An arginine on a target helix marked one side of the binding site, which ran across a neighboring strand to an acidic loop. The target was a 2-oxoacid:acceptor oxidoreductase family protein from a Thermoplasmatota archaeon, possibly a single domain of it, and the binder was a 63-residue minibinder. Nothing described here was made or assayed, and all structures and outcomes were computed.

Target sequence: MIKIRIGGWAGQGTVRAGTILGRSLSIEQGYHVVQQRSYSAAVRSGIAYSDVIADKKELDELVIDTPNYLLVMYQNTLDEWEDTAKKVDVLIVDSSRVENVPEIPGKIYEVPAGKIAEDIGTAKAANVVLLGSLARVSEKIDIDMLKKTVREEFPEKYTELNIEALEKGFEEVSDRE

Starting binder sequence: MKKKSRYRLTLEAMKRDKNGKLEDLTLKTKAKDEKDAKKQMRKLQRKAYDLGFKVTSLDLEKN

A model of the two together, with the target as the first chain:
């Protein structure tokens, strides 16, 4: 069972990133998938997240108690979820926007996703960079299957930019410390 | 003082046709509580599977 939370700020593509991941794991990799997203009044301070649960077996879970992988796009999101971050196996942060990362028992990775997206030519690709980084650190997520899903999800004019975003995220993610 | 709590479930699913193009399926239902929501989730998943679809998302919304 793989449990992934992608966290950011409202309107920054966290739900879309979760949708890409869920489609890829389901359609291309044969997982049973449940995706849960936040857009209710229970989410405070404008924080948005998408939870993806995947397993080769049929799922009974509707919600994540604690994710295995936590991807965080902004400092305020990490600050809000410090307790969750201390329980995950892997934390991946956007180092272009997240400066202060607490000590945790799990592994911490970083990638300058916002800067990479700007350098590619579209700031909107930052969430796709994070998916590429996730594929590098998780053996269960296939980068080539993510690329196939991106080709089907994006209009032709953005497809190559988002493929580059996946590749850069995969190549440039690193251990923090 | 009387208060009802119930859930709405939306299942999204996709499959590839013989030309490799993705087809969509959306199924919706309601549930009385979390136990019923798990039961209804399995029913929706089974319906999608019987029609040859793979589930891509399942959203649970509390009223």
């Amino acid at each position: 069972m793989i449990k992934i939370r992608i966290g950011g700020w409202a309107g920054q593509g966290t739900v879309r990133a979760g949708t890409i991941l869920g489609r890829s794991l389901s359609i291309e990799q044969g997982y049973h998938v449940v995706q849960q997203r936040s857009y209710s009044a229970a989410v405070r301070s404008g924080i948005a997240y998408s939870d993806v649960i995947a397993d080769k077996k049929e799922l009974d879970e509707l919600v994540i108690d604690t994710p295995n992988y936590l991807l965080v796009m902004y400092q305020n999101t990490l600050d809000e979820w410090e307790d969750t971050a201390k329980k995950v196996d892997v934390l991946i942060v956007d180092s272009s926007r997240v400066e202060n990362v607490p000590e945790i028992p799990g592994k911490i990775y970083e990638v300058p996703a916002g800067k990479i997206a700007e350098d590619i030519g579209t700031a909107k690709a930052a969430n796709v960079v994070l998916l590429g980084s996730l594929a590098r650190v998780s053996e269960k997520i296939d980068i080539d299957m993510l690329k196939k899903t991106v080709r089907e999800e994006f209009p032709e004019k953005y497809t190559e930019l988002n493929i580059e975003a996946l590749e850069k995220g995969f190549e440039e993610v690193s251990d923090r410390e | 003082m009387k208060k009802k709590s119930r859930y709405r479930l939306t299942l999204e699913a996709m499959k590839r046709d013989k030309n490799g193009k993705l087809e969509d399926l959306t199924l919706k239902t309601k549930a009385k509580d979390e136990k019923d929501a798990k039961k209804q989730m399995r029913k929706l998943q089974r319906k999608a599977y019987d029609l040859g679809f793979k589930v891509t998302s399942l959203d649970l919304e509390k009223n």

In the starting model, binder Met14 and Thr56 rested on Arg23 and Ile27 of the target helix, and binder Arg16 formed salt bridges with target Glu28 and Glu152. The binder's third strand lay along target Val34 to Gln36, while its helix reached target His32 and the loop bearing Glu58, Asp60 and Leu62. Each candidate carried replacements in the binder and was compared with the running best, initially the starting design.

Thr56Ala+Ser57Val+Asp59Leu left predicted binding essentially unchanged and was not carried forward. Alanine gave up the threonine's packing on target Arg23 and Ile27, and binder Met41 lost contact with target Asp60. Val57 added target Gly22 to the existing Gln35 contact, and Leu59 also settled on Gln35, so gains and losses may have canceled.

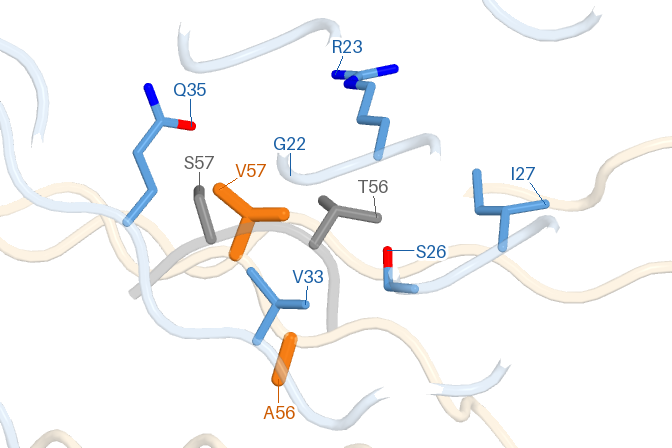
Thr56Ala+Ser57Val near target Gly22, Arg23, Ile27 and Gln35, with old side chains in gray, new ones in orange and target residues in blue. Only one of the repeated predictions is pictured each time, with dashes for its possible hydrogen bonds; the description keeps to bonds found in a majority of the models.

Arg16Ile+Leu58Phe+Leu60Met was strongly disfavored by the calculation, and no reliable binding mode emerged. Isoleucine could not reproduce the salt bridges of Arg16. The two leucines, which had rested on target Val34 and Leu62, respectively, stayed hydrophobic but changed shape, and their share of the loss could not be separated.

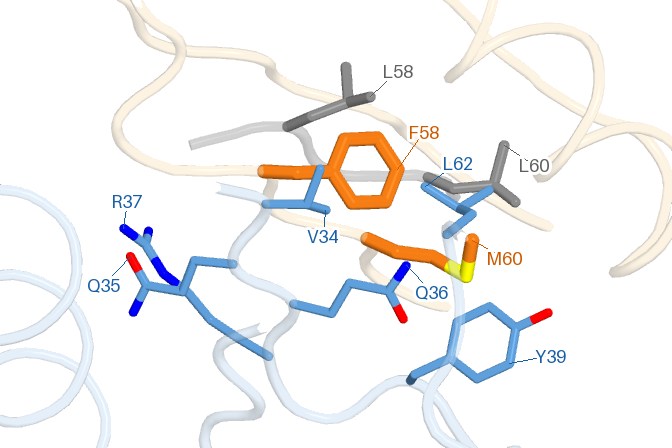
Leu58Phe+Leu60Met beside target Val34, Gln36 and Leu62.

With Ser57Lys+Asp59Glu, predicted binding was about the same, and the running best stood. Lys57 lay against target Gln35 as the serine had. Glu59, one carbon longer than aspartate, turned a glancing contact with target Arg37 into a salt bridge, without net benefit to the candidate.

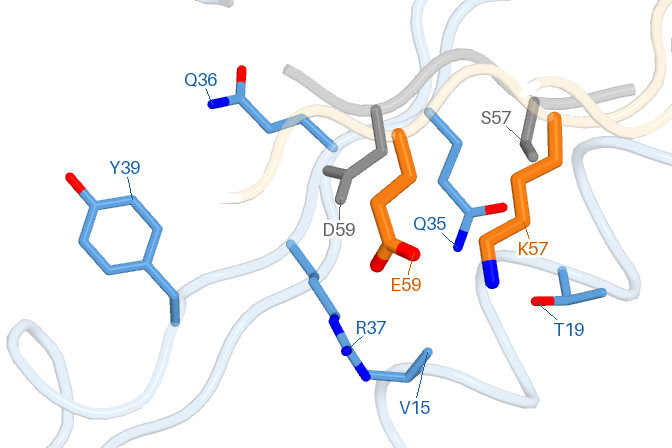
Ser57Lys+Asp59Glu near target Gln35 and Arg37.

Arg16Lys+Lys38Asn was expected to be a weaker binder and could not be placed on the target with confidence. Lys38 had only grazed target Leu62. Lysine at position 16 preserved the positive charge but lacked arginine's broad guanidinium group, which may be better suited to spanning target Glu28 and Glu152.

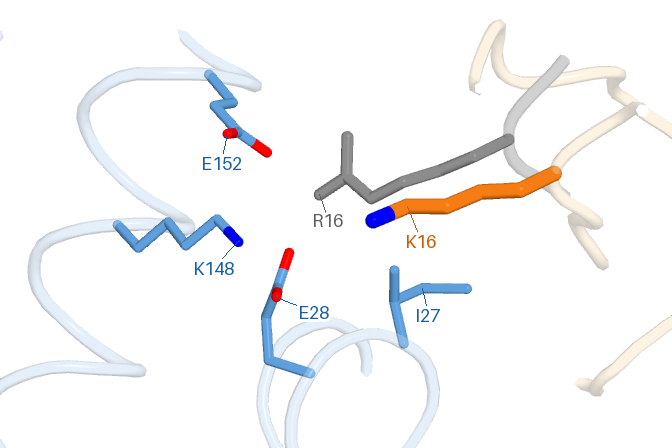
Arg16Lys near target Glu28, Lys148 and Glu152.

Predicted binding was greatly reduced by Arg16His+Met41Asp+Tyr49Gln, which yielded no dependable model of the complex. Histidine is shorter than arginine and mostly neutral. Asp41 put a negative charge where methionine had contacted target Asp60 and Leu62, and Gln49 removed the ring that had lain on target His32 and Glu58. Any of these could have contributed.

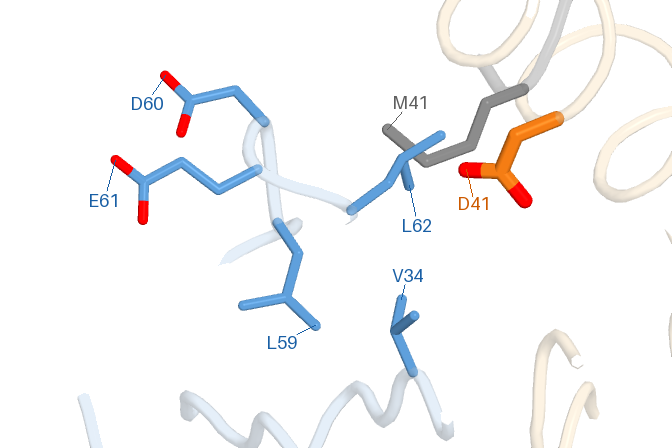
Met41Asp beside target Asp60, Glu61 and Leu62.

Leu22Met+Arg46Tyr+Asp59Lys was expected to reduce affinity, and its placement was uncertain. Leu22 had lightly touched target Ile27 and Glu152, and Arg46 had no consistent partner. Lys59 introduced a positive charge near target Arg37, a plausible but unisolated source of repulsion.

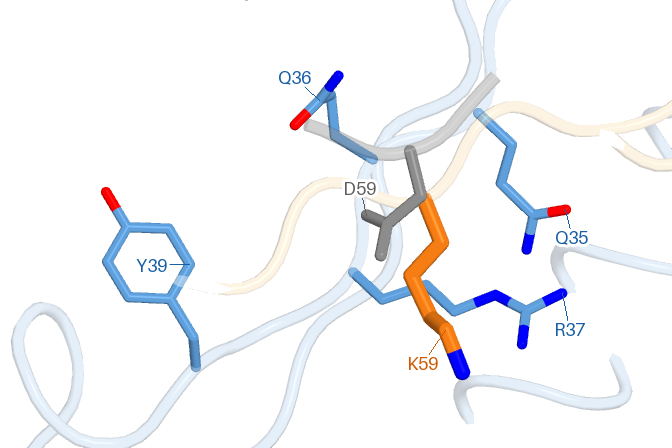
Asp59Lys near target Gln35, Gln36 and Arg37.

Lys38Ala alone made no appreciable difference to predicted binding and was not adopted at this stage. Both lysine and alanine merely brushed target Leu62, suggesting that the long, charged side chain contributed little.

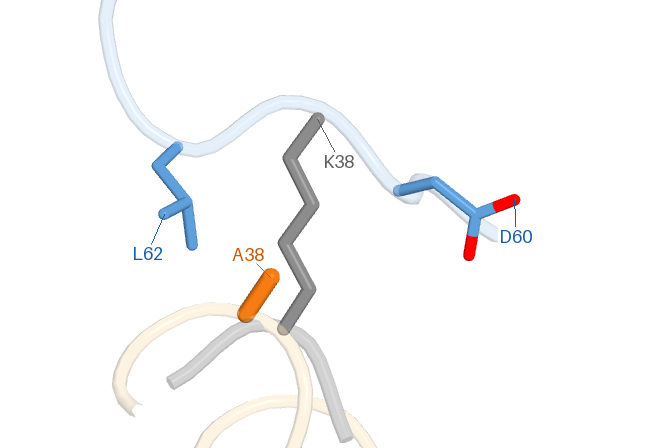
Lys38Ala near target Asp60 and Leu62.

The calculation strongly disfavored Leu22Gln+Arg46Met+Lys54Leu and found no convincing arrangement for it. The original residues had made little contact, with Lys54 only skimming target Ser26, Ile27 and Gly30. The candidate lost two positive charges and made position 22 polar, but the contacts did not account for so large an effect.

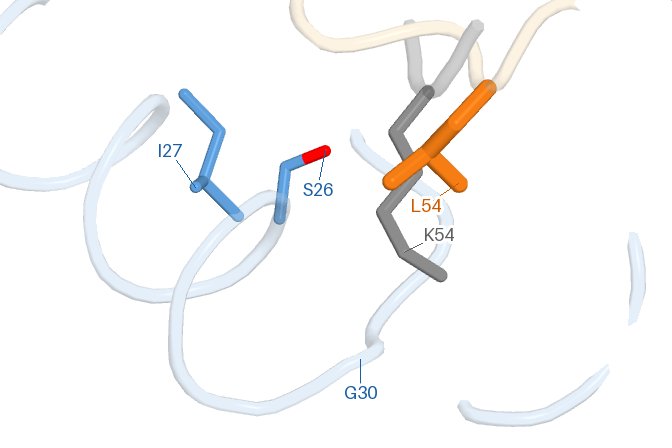
Lys54Leu near target Ser26, Ile27 and Gly30.

Leu22His on its own reduced predicted binding and left the binding mode unresolved. Leucine therefore mattered more than its light contact with target Ile27 and Glu152 implied. Since the methionine and glutamine candidates had also lost ground, a branched aliphatic side chain may have fitted best beside Ile27 or supported the binder's own fold.

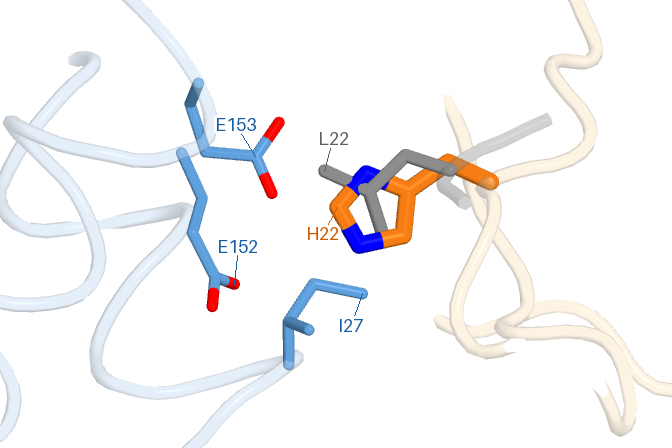
Leu22His near target Ile27, Glu152 and Glu153.

Arg16Ala was expected to be a much weaker binder, and no trustworthy complex was obtained. This single replacement removed the side chain that paired with target Glu28 and Glu152. Together with the isoleucine, lysine and histidine candidates, it suggested that these salt bridges anchored the binder, despite the nearby like charge of target Lys148.

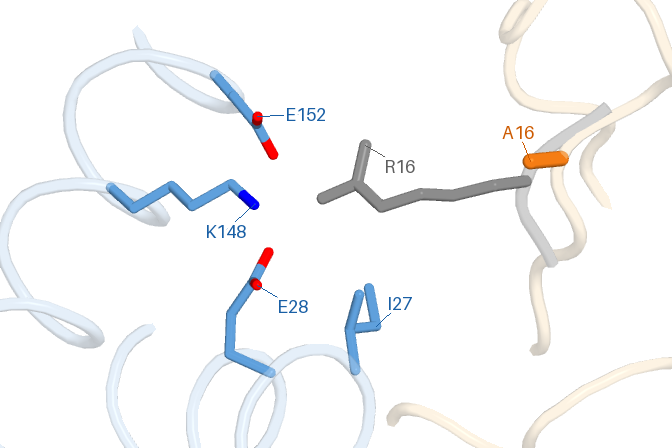
Arg16Ala near target Ile27, Glu28, Lys148 and Glu152.

Val55His was expected to enhance affinity, and this candidate became the running best. Valine had scarcely reached target Ser26 and Val33, whereas histidine packed against both and against Gly22 and Arg23. Because glycine has no side chain, it probably left room for the ring between the target's helix and strand.

The binder also shifted. Its Arg16 gained contact with target Ile27 and moved clear of Lys148, its Gln45 met target Leu62, and its Tyr49 hydrogen-bonded to the backbone of target Leu59. Binder Met41 lost its contacts with target Asp60 and Leu62.

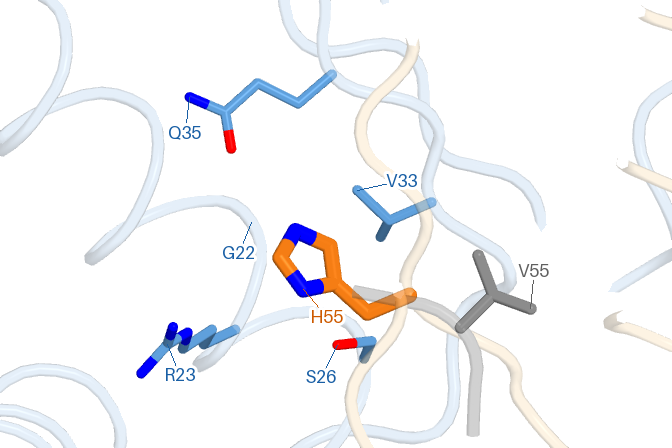
Val55His among target Gly22, Arg23, Ser26, Val33 and Gln35.

Lys38Ala+Lys54Pro improved predicted binding further, and both replacements were carried forward. Position 38 had no steady partner before or after. Proline gave up the lysine's hydrogen bond to the target Gly30 backbone and its packing on His32, but rested on Ser26 and kept the backbone hydrogen bond with Val33. Its ring may have stiffened the loop leading into the third strand. The earlier neutrality of Lys38Ala pointed toward the proline, although that comparison preceded His55.

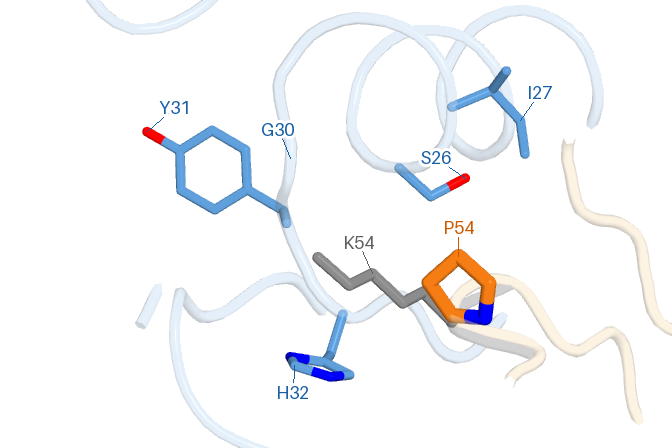
Lys54Pro near target Ser26, Gly30 and His32.

Tyr49Ala+Thr56Pro+Ser57Val was disfavored by the calculation. Alanine lost the tyrosine's packing on target His32 and Glu58 and its hydrogen bond to Leu59. Pro56, which has no amide hydrogen, kept a backbone bond with target Val33 but lost the one with Gln35, and Val57 lay on Val33 instead of Gln35.

The binder moved, gaining a salt bridge from its Glu12 to target Arg23 and restoring the contacts of its Met41. These apparently did not offset the losses, which included binder Arg16 with target Ile27, Gln45 with Leu62, and the salt bridge of Arg46 with Glu58.

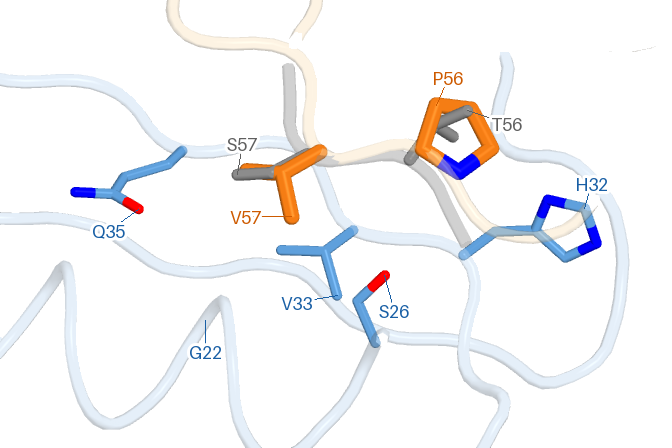
Thr56Pro+Ser57Val near target His32, Val33 and Gln35, with the earlier binder superimposed on the new pose.

Applied to the current running best, Thr56Ala+Ser57Val+Asp59Leu sharply reduced predicted binding, although it had been neutral in the starting design. Thr56 had since come to form backbone hydrogen bonds with target Val33 and Gln35, and Ala56 retained neither. Val57 moved onto target Gly22, Arg23 and Val33, while Leu59 took its place on Gln35.

Binder Arg16, Gln45 and Arg46 lost the same contacts as in the previous candidate, and new salt bridges to target Arg23 and Asp60 did not compensate. The strand had probably slipped out of register, disrupting a pairing that the starting design had lacked.

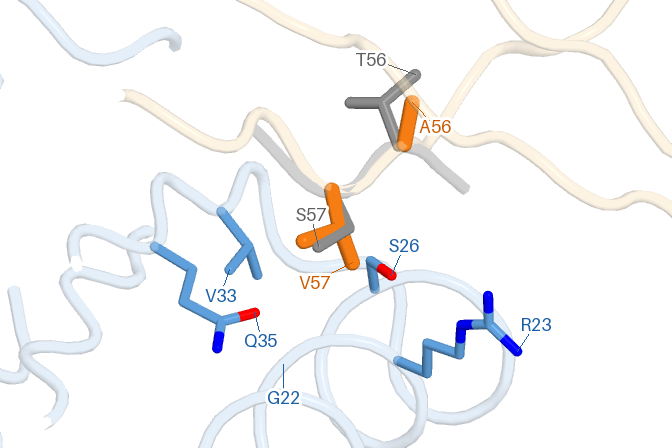
Thr56Ala+Ser57Val near target Gly22, Arg23, Val33 and Gln35, with the earlier binder superimposed on the new pose.

Met14Phe+Lys35Glu+Ser57Val was expected to be a much stronger binder and became the running best. Phe14 lost the methionine's contact with target Ile27 but stayed on Arg23, a residue whose long, cationic side chain suits an aromatic partner. Binder position 35 had no steady contact in either form. Val57, a good strand former, remained on target Gln35 now that Thr56 was retained.

Binder His55 gained hydrogen bonds to target Ser26 and Gln35, and Pro54 traded Ser26 for His32. The Thr56 side chain lost its hydrogen bond to the target Val33 backbone, so that bond appeared dispensable. No single replacement could be credited with the gain.

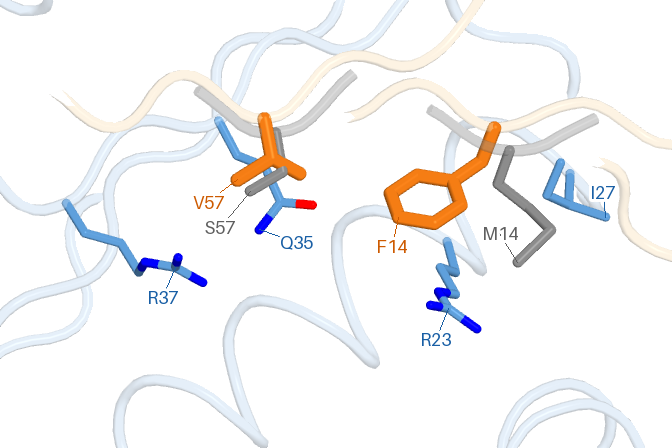
Met14Phe+Ser57Val near target Arg23, Ile27 and Gln35.

Predicted binding was roughly unchanged by Glu23Gln+Lys30Tyr+Gln45Thr, which was not retained. Binder positions 23 and 30 had no steady partners before or after, and the shorter Thr45 lost the glutamine's contact with target Leu62. The binder adopted a different pose, so the result did not establish that this contact was expendable.

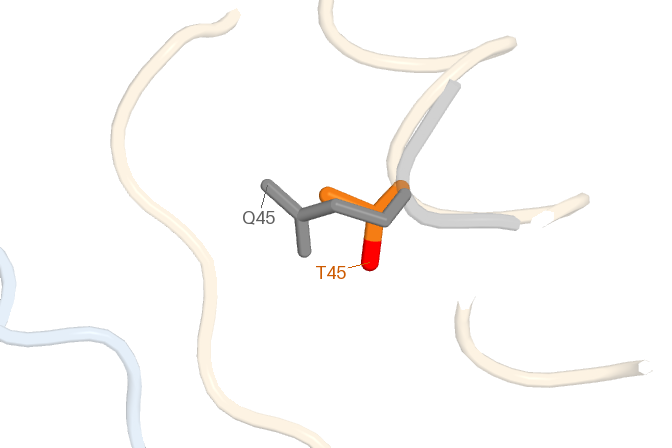
Gln45Thr, with the earlier binder superimposed on the new pose and no target residue close enough to be drawn.

The best design overall was Met14Phe+Lys35Glu+Lys38Ala+Lys54Pro+Val55His+Ser57Val. Its interface was modelled with confidence, and its predicted binding was greatly improved over the start.

Final binder sequence: MKKKSRYRLTLEAFKRDKNGKLEDLTLKTKAKDEEDAAKQMRKLQRKAYDLGFPHTVLDLEKN

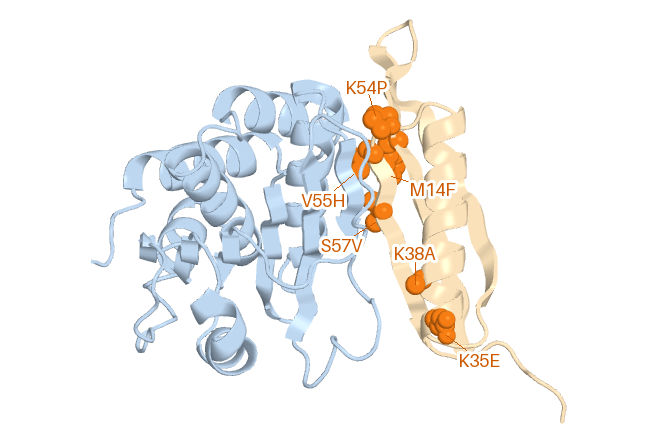
The final complex, with the target in pale blue, the binder in pale orange and side chains that differ from the start as orange spheres.

Along the target helix, the predictions favored binder Arg16 paired with target Glu28, Leu22 against Ile27, and His55 fitted beside Gly22 and hydrogen-bonded to Ser26 and Gln35. These three binder positions were each supported by a single replacement. Evidence from combinations also favored an aromatic residue at position 14 against target Arg23, proline at 54, and Thr56 and Val57 in a strand paired with target Val33 and Gln35. The favored model was completed by binder Tyr49 on target His32, Arg46 with Glu58, Asp59 with Arg37, Gln45 and Leu58 on Leu62, and Met41 and Leu60 on Tyr39.

The calculation disfavored every candidate that replaced binder Arg16, even with lysine, and every one that replaced Leu22 or Tyr49. It also argued against alanine or proline at position 56 once the strands had paired, and, less directly, against placing like charges beside target Asp60 or Arg37.